User: The target is a methylated-DNA-[protein]-cysteine S-methyltransferase DNA binding domain-containing protein.

Target sequence: MAGYLISFPIPYFSNILKFVVYHESYIGEPTLTAPFTPSEIWYLLSRIPEGSVVTYGQLANMAGAPGYARVVGNILKQLPAGTDLPWHRVINGKGQISFPEGSSRYHLQILRLEQEGVVISSGKINLKNHQWHGE

Starting minibinder: QFNVDFSGLSDSEKEEKAHEMFDNLFREFRERIREARAAGGAGSAAAAEEIARLRRERRRNMAELTKLIMEKLAQ

Predicted starting complex, target first:
Amino acid sequence: MAGYLISFPIPYFSNILKFVVYHESYIGEPTLTAPFTPSEIWYLLSRIPEGSVVTYGQLANMAGAPGYARVVGNILKQLPAGTDLPWHRVINGKGQISFPEGSSRYHLQILRLEQEGVVISSGKINLKNHQWHGE
Amino acid sequence: QFNVDFSGLSDSEKEEKAHEMFDNLFREFRERIREARAAGGAGSAAAAEEIARLRRERRRNMAELTKLIMEKLAQ
Repeated sequence: MAGYLISFPIPYFSNILKFVVYHESYIGEPTLTAPFTPSEIWYLLSRIPEGSVVTYGQLANMAGAPGYARVVGNILKQLPAGTDLPWHRVINGKGQISFPEGSSRYHLQILRLEQEGVVISSGKINLKNHQWHGE
Repeated sequence: QFNVDFSGLSDSEKEEKAHEMFDNLFREFRERIREARAAGGAGSAAAAEEIARLRRERRRNMAELTKLIMEKLAQ
């Protein structure tokens, strides 16, 4: 009786499968007129490679809805701070971090991007050097 | 529909297969939406309706694929 394991934690999935497990269960029914669901954006977010960035407009375009960058931004703001999804890899079209300078999110995003080898100078990222071209 | 078979696959191989299935789903619908938009003129109500239908279809397919992957991982 003693010496067997009652249970192990369920094996953690890869980043792509984690988006499926963690966030699908929190999504209410999307409106039928929405250009994309949060889950669709979270999938696309999960695809951004380490050391690369995309813009909010690029994510909207990848979802087949060019011009919906603001809706993408609103979806990403809903992610909890402890998420495994790489929200830090998303920046604005000017190559800048969108959070207010001095906020905790601003500093955390810089830290995570720098840990991945992304060069940030005066709050700006050179998109020519770091923008993912998966589209 | 989707045929998900993870038999004999390592964790990294399962990830690659899942990536490929979701990538194909998004590529297919992005192309179909692009074609529907291009087929309509400015302000085309028919193009807008077809795009909305395609977005609903993608949403359903993504939910189905997600559910099936979860079921196969639980085996």

How does this design sit?

Reply: Two helices lie against the target. On the first, binder F22 and F26 touch target Y43, while binder D23 forms a salt bridge with target R47. On the second, binder R55, R58 and R59 meet the loop around target P35. All structures and changes in binding here are predictions, not measurements.

User: What does R59Y do?

Reply: It comes out behind the starting design in the prediction. Arginine hydrogen-bonds to the backbone of target T31 and A34, whereas tyrosine bonds to that of target G28. Binder T66 and M70 also lose target V20, suggesting that the ring shifts the second helix.

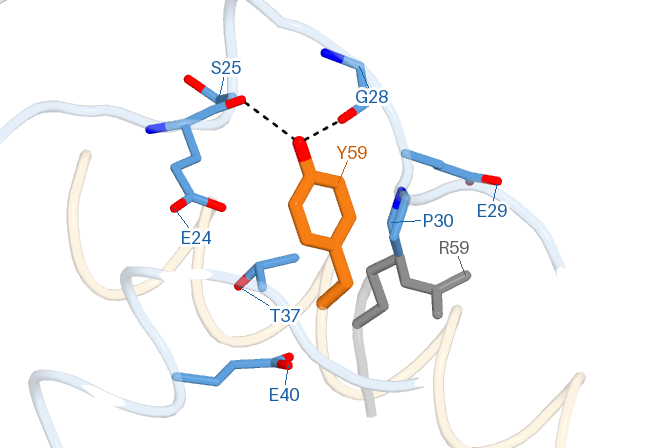
R59Y near target G28, P30 and T37, with the old side chain gray, the new one orange and target residues blue. Each close-up shows one of several predicted models, with close polar atoms joined by dashes; some don't hold up in repeat predictions, and the text doesn't count them.

User: And R37E with R55K?

Reply: That candidate falls far behind in the prediction, with no reliable placement. Binder R37 normally bonds to the backbone of target G64, and binder R55 rests on target P35. Disturbing either loop contact could be responsible.

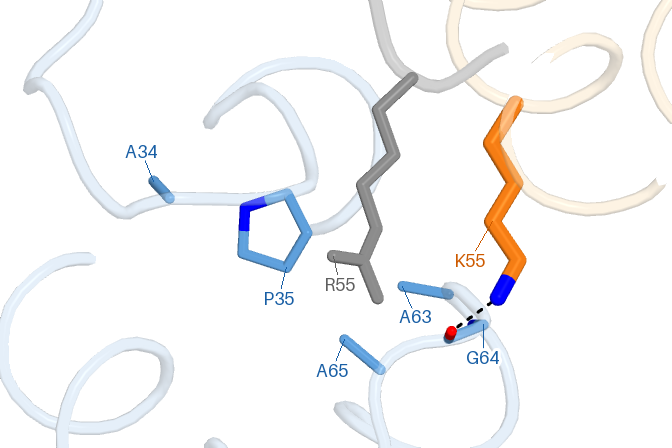
R55K beside target A34 and P35.

User: What about H19Q with R37E?

Reply: The prediction puts it behind. Glutamine still touches target I16 and R47 but lacks histidine's hydrogen bond to the latter. Glutamate gives up the bond to target G64, plausibly because it cannot donate to a backbone carbonyl. The two effects cannot be separated.

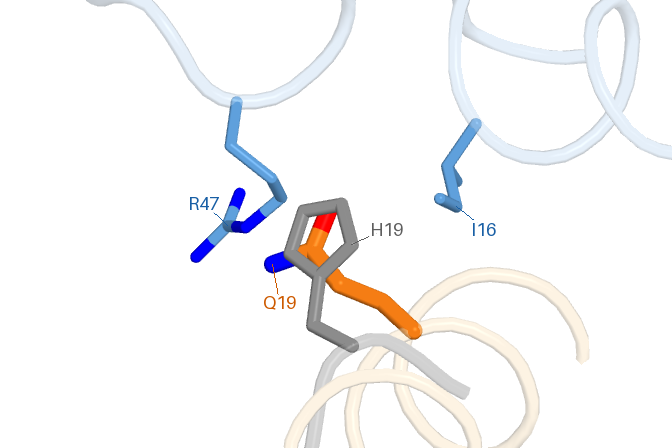
H19Q beside target I16 and R47.

User: How does F26N fare?

Reply: It comes out far behind, without a dependable predicted pose. Phenylalanine lies against target E40, Y43 and L44, and a small polar amide probably covers that largely nonpolar patch poorly.

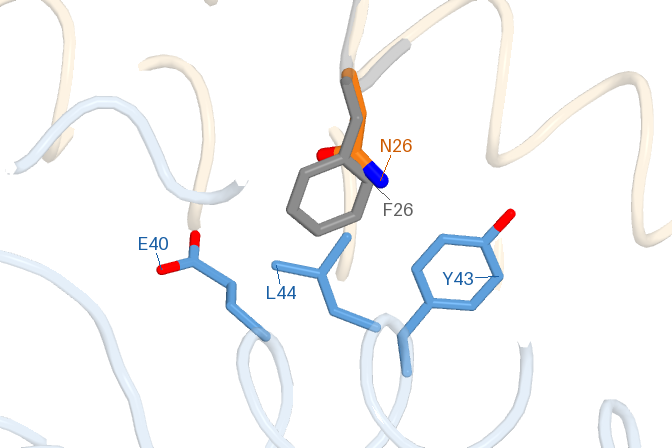
F26N laid onto the earlier pose, with target E40, Y43 and L44.

User: And D23W with M70F?

Reply: This pair lands far behind in the prediction and finds no convincing pose. Tryptophan cannot reproduce aspartate's salt bridge to target R47 and may disrupt its hydrogen bond to target Y43. A rigid ring replacing binder M70, against target V20, could also contribute.

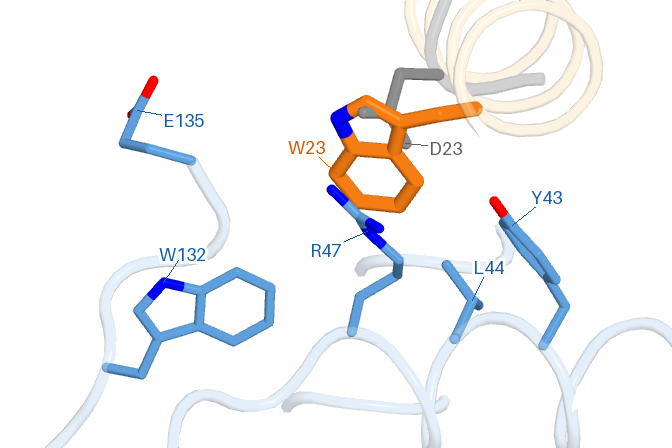
D23W near target Y43, L44 and R47.

User: What happens with T66A?

Reply: It comes out ahead in the prediction and becomes the incumbent, the design that further substitutions build on. On the second helix, threonine touches target V20; alanine meets target V21 and E24, with a backbone hydrogen bond to target S25. The first helix gains contacts with target F13 and L17, so the smaller side chain may let the whole binder settle differently.

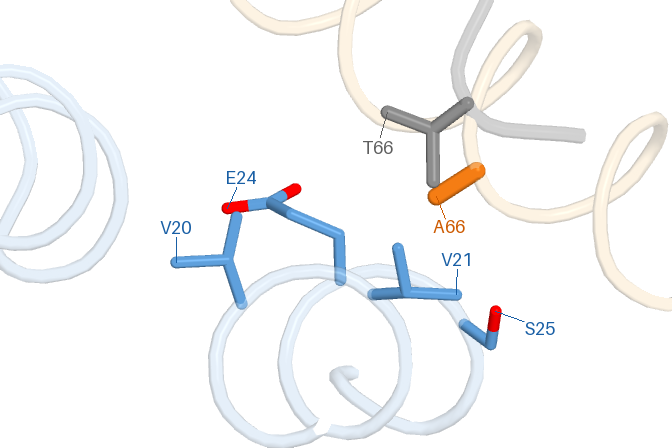
T66A among target V20, V21, E24 and S25.

User: What does I33Q do?

Reply: The prediction leaves it far behind the incumbent. On the first helix, isoleucine touches target G64, while glutamine bonds to the backbone of target N61. Binder R37 and R58 lose their bonds to target G64 and P35, respectively, which may outweigh that gain.

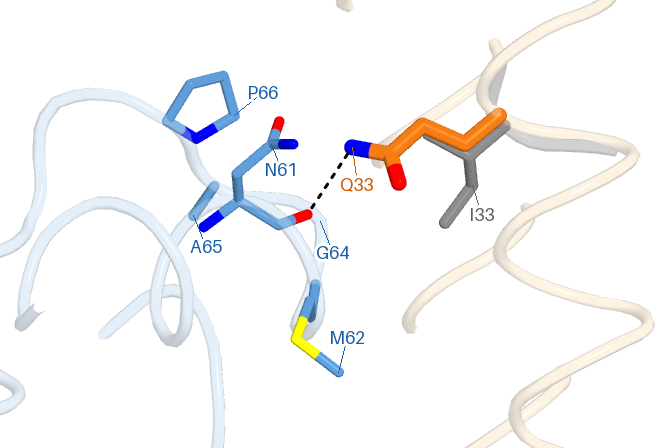
I33Q near target N61 and G64, with the old binder laid onto the new pose.

User: How about F22Y with F26L?

Reply: Together they come out far behind, with no trustworthy predicted placement. In the incumbent, binder F22 touches target L17, V21 and Y43, and binder F26 also meets that tyrosine. Burying a hydroxyl or removing a ring could spoil this hydrophobic cluster.

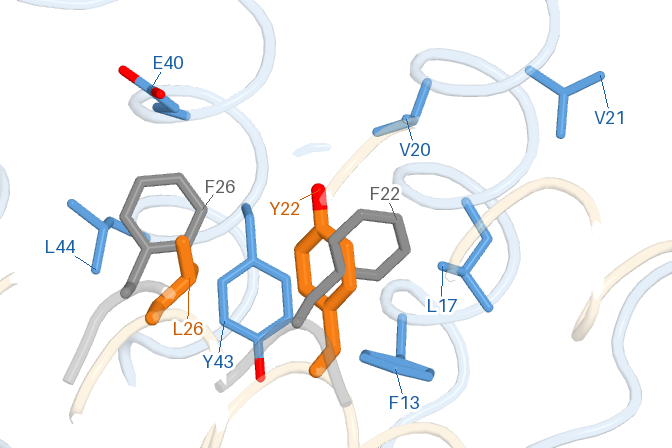
F22Y and F26L near target L17, V21, Y43 and L44.

User: And F26L with M62F?

Reply: This candidate moves ahead in the prediction, and both substitutions carry forward. Leucine keeps target Y43 and L44 but lets go of target E40. Binder F62 retains methionine's contacts with target S39 and E40, and trades target E24 for V20 and Y43. A ring on the second helix may complement a smaller residue on the first, though neither earns the credit alone.

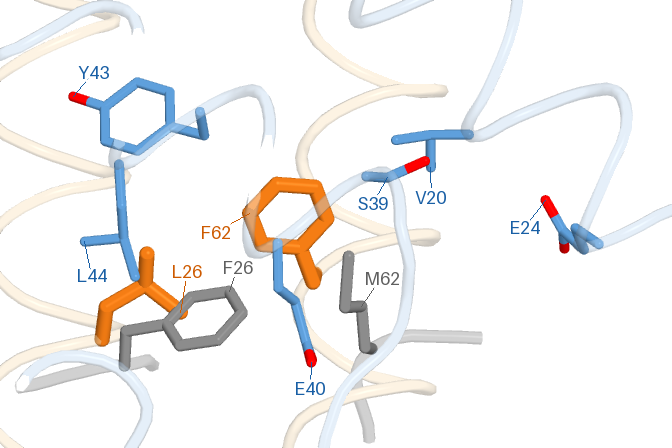
M62F and F26L with target V20, S39, E40, Y43 and L44.

User: What about R55F?

Reply: It ends up far behind, and its predicted pose is uncertain. Arginine both rests on target P35 and hydrogen-bonds to its backbone. Phenylalanine could offer the packing but not the bond, which may be the essential part.

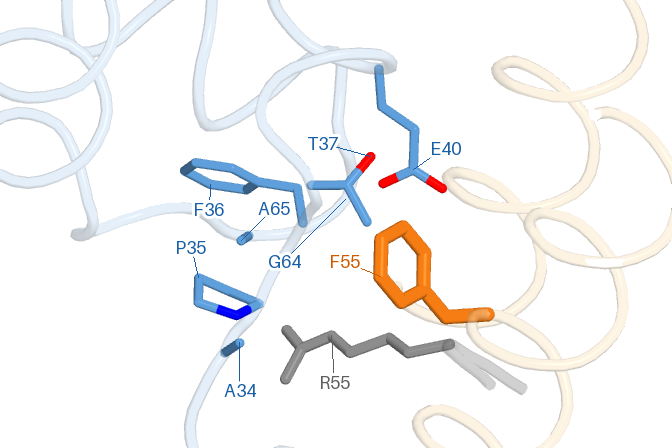
R55F laid onto the earlier pose, near target A34, P35 and F36.

User: And R58M?

Reply: The prediction places it far behind, with no settled pose. Binder R58 bonds to the backbones of target P35 and A63 and forms a salt bridge with target E40. Methionine has neither the charge nor the donors, so it probably removes an anchor.

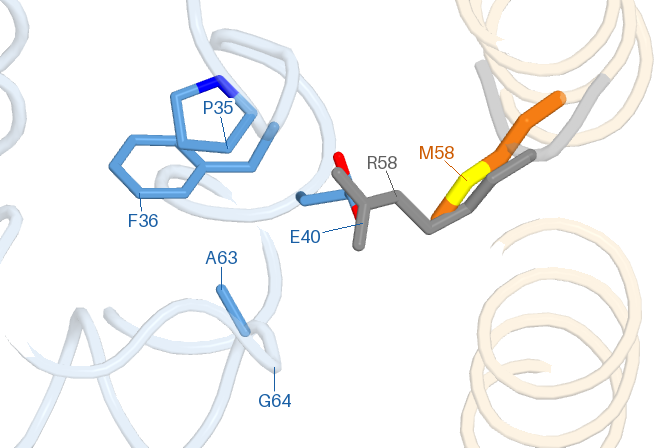
R58M among target P35, E40 and A63.

User: How do R59H and M70R fare together?

Reply: They come out behind in the prediction. Histidine loses arginine's hydrogen bond to target T31. Binder R70 gains a salt bridge to target E24 but abandons methionine's contacts with target L17 and V21, and binder F62 loses target V20. The new charge pair apparently does not repay those losses.

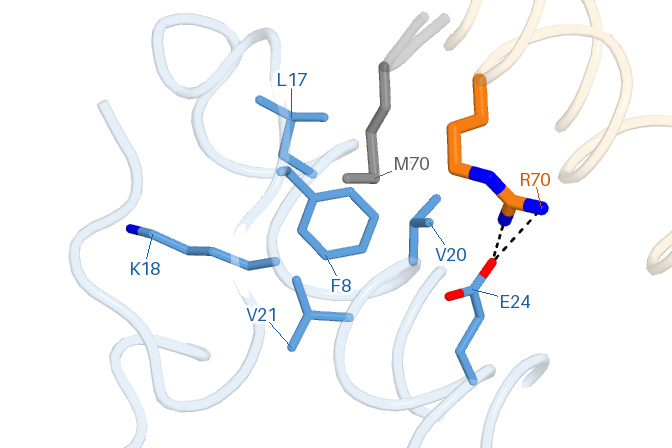
M70R near target F8, L17, V20, V21 and E24.

User: What about H19A with F22L?

Reply: The pair comes out ahead in the prediction and joins the incumbent. Alanine gives up histidine's hydrogen bond to target R47, touches target F13 and keeps the backbone bond to target Y43. Leucine stays on that tyrosine but leaves target L17, while binder M70 gains target K18. Smaller side chains may seat the first helix more comfortably, though the contacts do not clearly explain the gain.

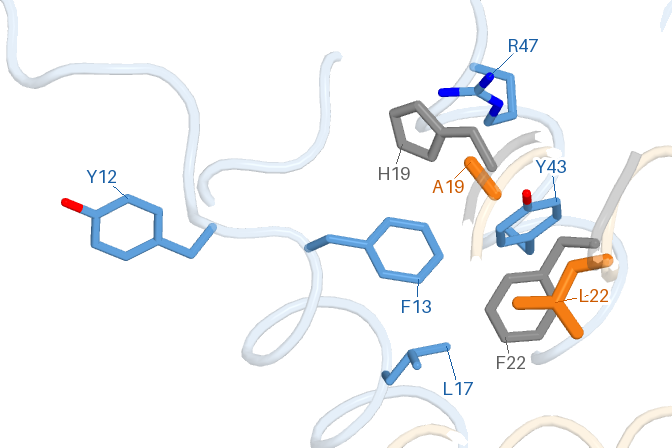
H19A and F22L with target F13, L17, Y43 and R47.

User: And R30Y with R59F?

Reply: That candidate drops far behind in the prediction. Tyrosine adds target N61 to arginine's contacts with target M62 and G64. Phenylalanine keeps target T37 and spreads toward target E24, E29 and P30, while binder F62 loses target S39. Despite the wider contact, removing positive charge near acidic residues may be costly.

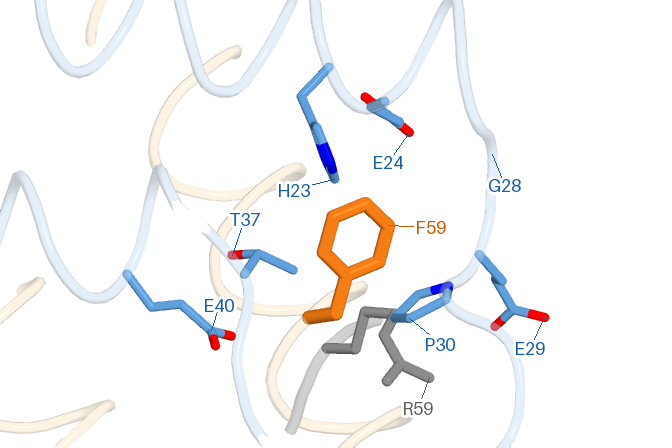
R59F near target E24, E29, P30 and T37.

User: What does A19E with R30Y do?

Reply: In the prediction, it is far behind. Glutamate adds a salt bridge to target R47, and tyrosine touches target M62 and G64 just as arginine does, so the contacts leave the result unexplained. Both candidates containing R30Y do poorly, but neither isolates it.

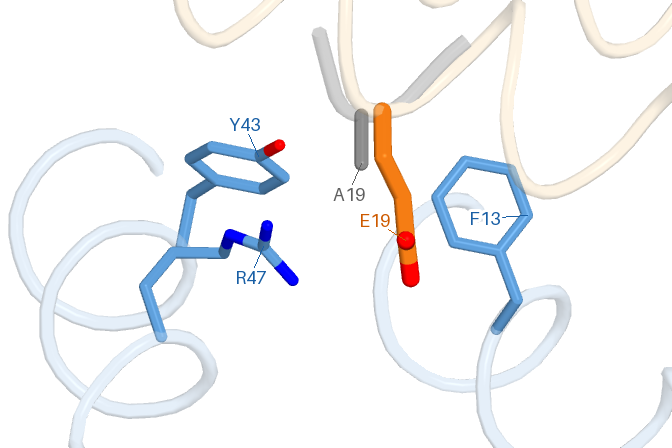
A19E beside target F13, Y43 and R47.

User: How about E15T with A18S?

Reply: It comes out about level in the prediction, so the incumbent stays. Both first-helix positions touch target F13 before and after, suggesting some tolerance at this edge.

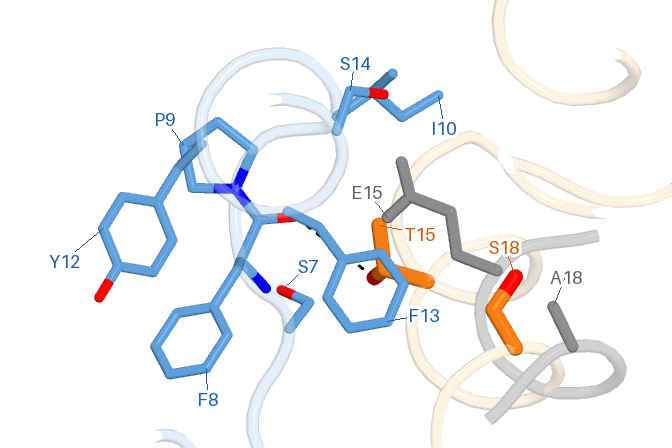
E15T and A18S near target Y12, F13 and S14.

User: And A19N with R58F?

Reply: These fall far behind, with no credible predicted pose. Asparagine puts a polar group where alanine meets target F13, and phenylalanine cannot make arginine's bonds to target P35, A63 and E40. Given R58M, losing that arginine is probably sufficient.

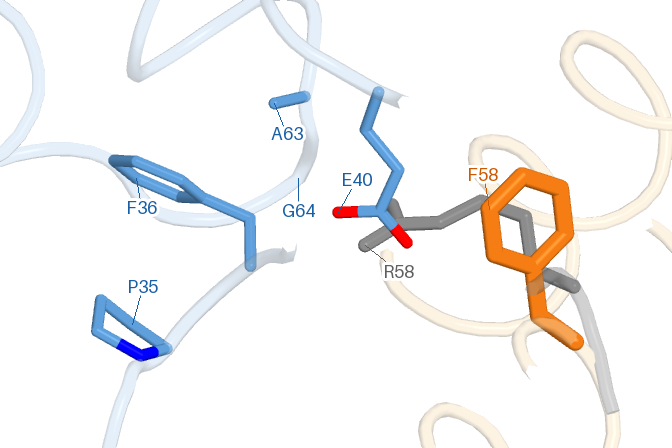
R58F among target P35, E40 and A63.

User: What happens with I33A?

Reply: It comes out far behind in the prediction. Either side chain only grazes target G64, yet binder R55 loses its bond to target P35, and binder F29 and R30 gain contacts. As I33Q also disturbs the loop bonds, isoleucine may help hold the helices in position.

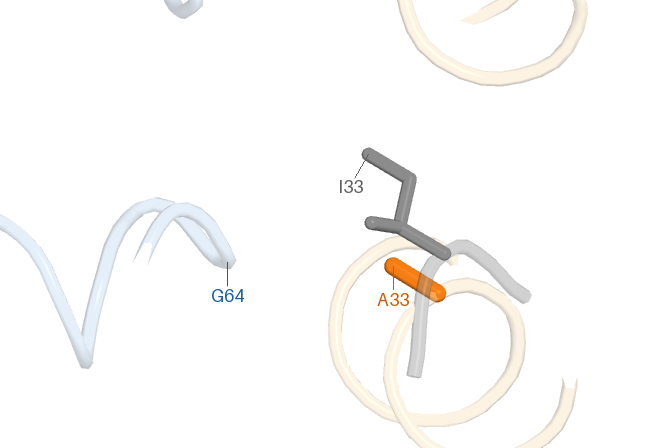
I33A beside target G64.

User: And K67H?

Reply: The prediction has it roughly even with the incumbent, and it is not kept. On the second helix, lysine lies against target V21 while histidine only brushes it, so this contact seems to matter little.

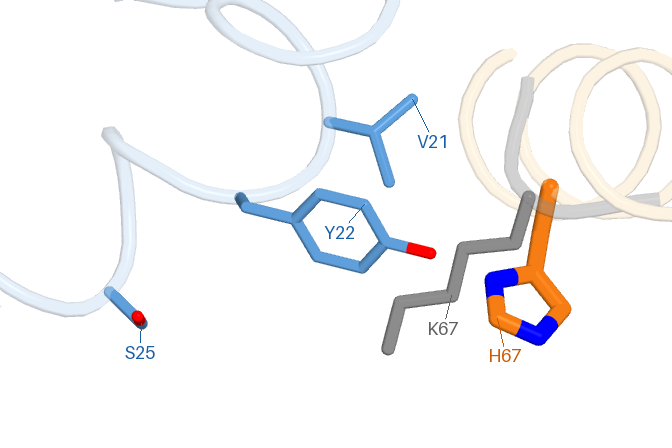
K67H near target V21, Y22 and S25.

User: Which design is best overall?

Reply: The one carrying H19A, F22L, F26L, M62F and T66A. It comes out far ahead of the start in the prediction, with a confidently modelled interface.

Its sequence: QFNVDFSGLSDSEKEEKAAEMLDNLLREFRERIREARAAGGAGSAAAAEEIARLRRERRRNFAELAKLIMEKLAQ

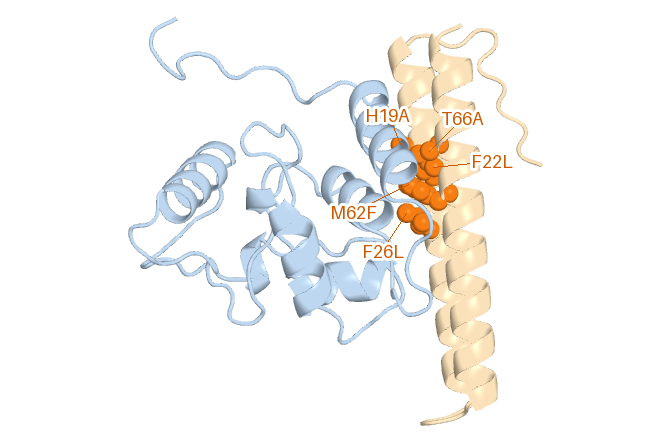
The final complex, with the target pale blue, the binder pale orange and side chains that differ from the start as orange spheres.

User: What does this target want from a binder?

Reply: The predictions favor a hydrophobic center flanked by polar anchors. Binder L22, L26 and F62 surround target Y43, binder I69 and M70 cover target L17, and alanine suits binder positions 19 and 66. Of the retained substitutions, only T66A has support on its own.

Around that center, they favor binder D23 pairing with target R47, binder R58 pairing with target E40, and arginines at binder positions 37, 55 and 58 bonding to the target's backbone. Binder I33 appears worth keeping despite little direct contact, as do binder R59 and, less certainly, R30. Binder positions 15, 18 and 67 look more forgiving.

They disfavor a small polar residue at binder position 26 and the exchange of loop-facing arginines for aromatic or nonpolar side chains. An added contact or salt bridge does not ensure better predicted binding, especially when existing ones are lost along the way.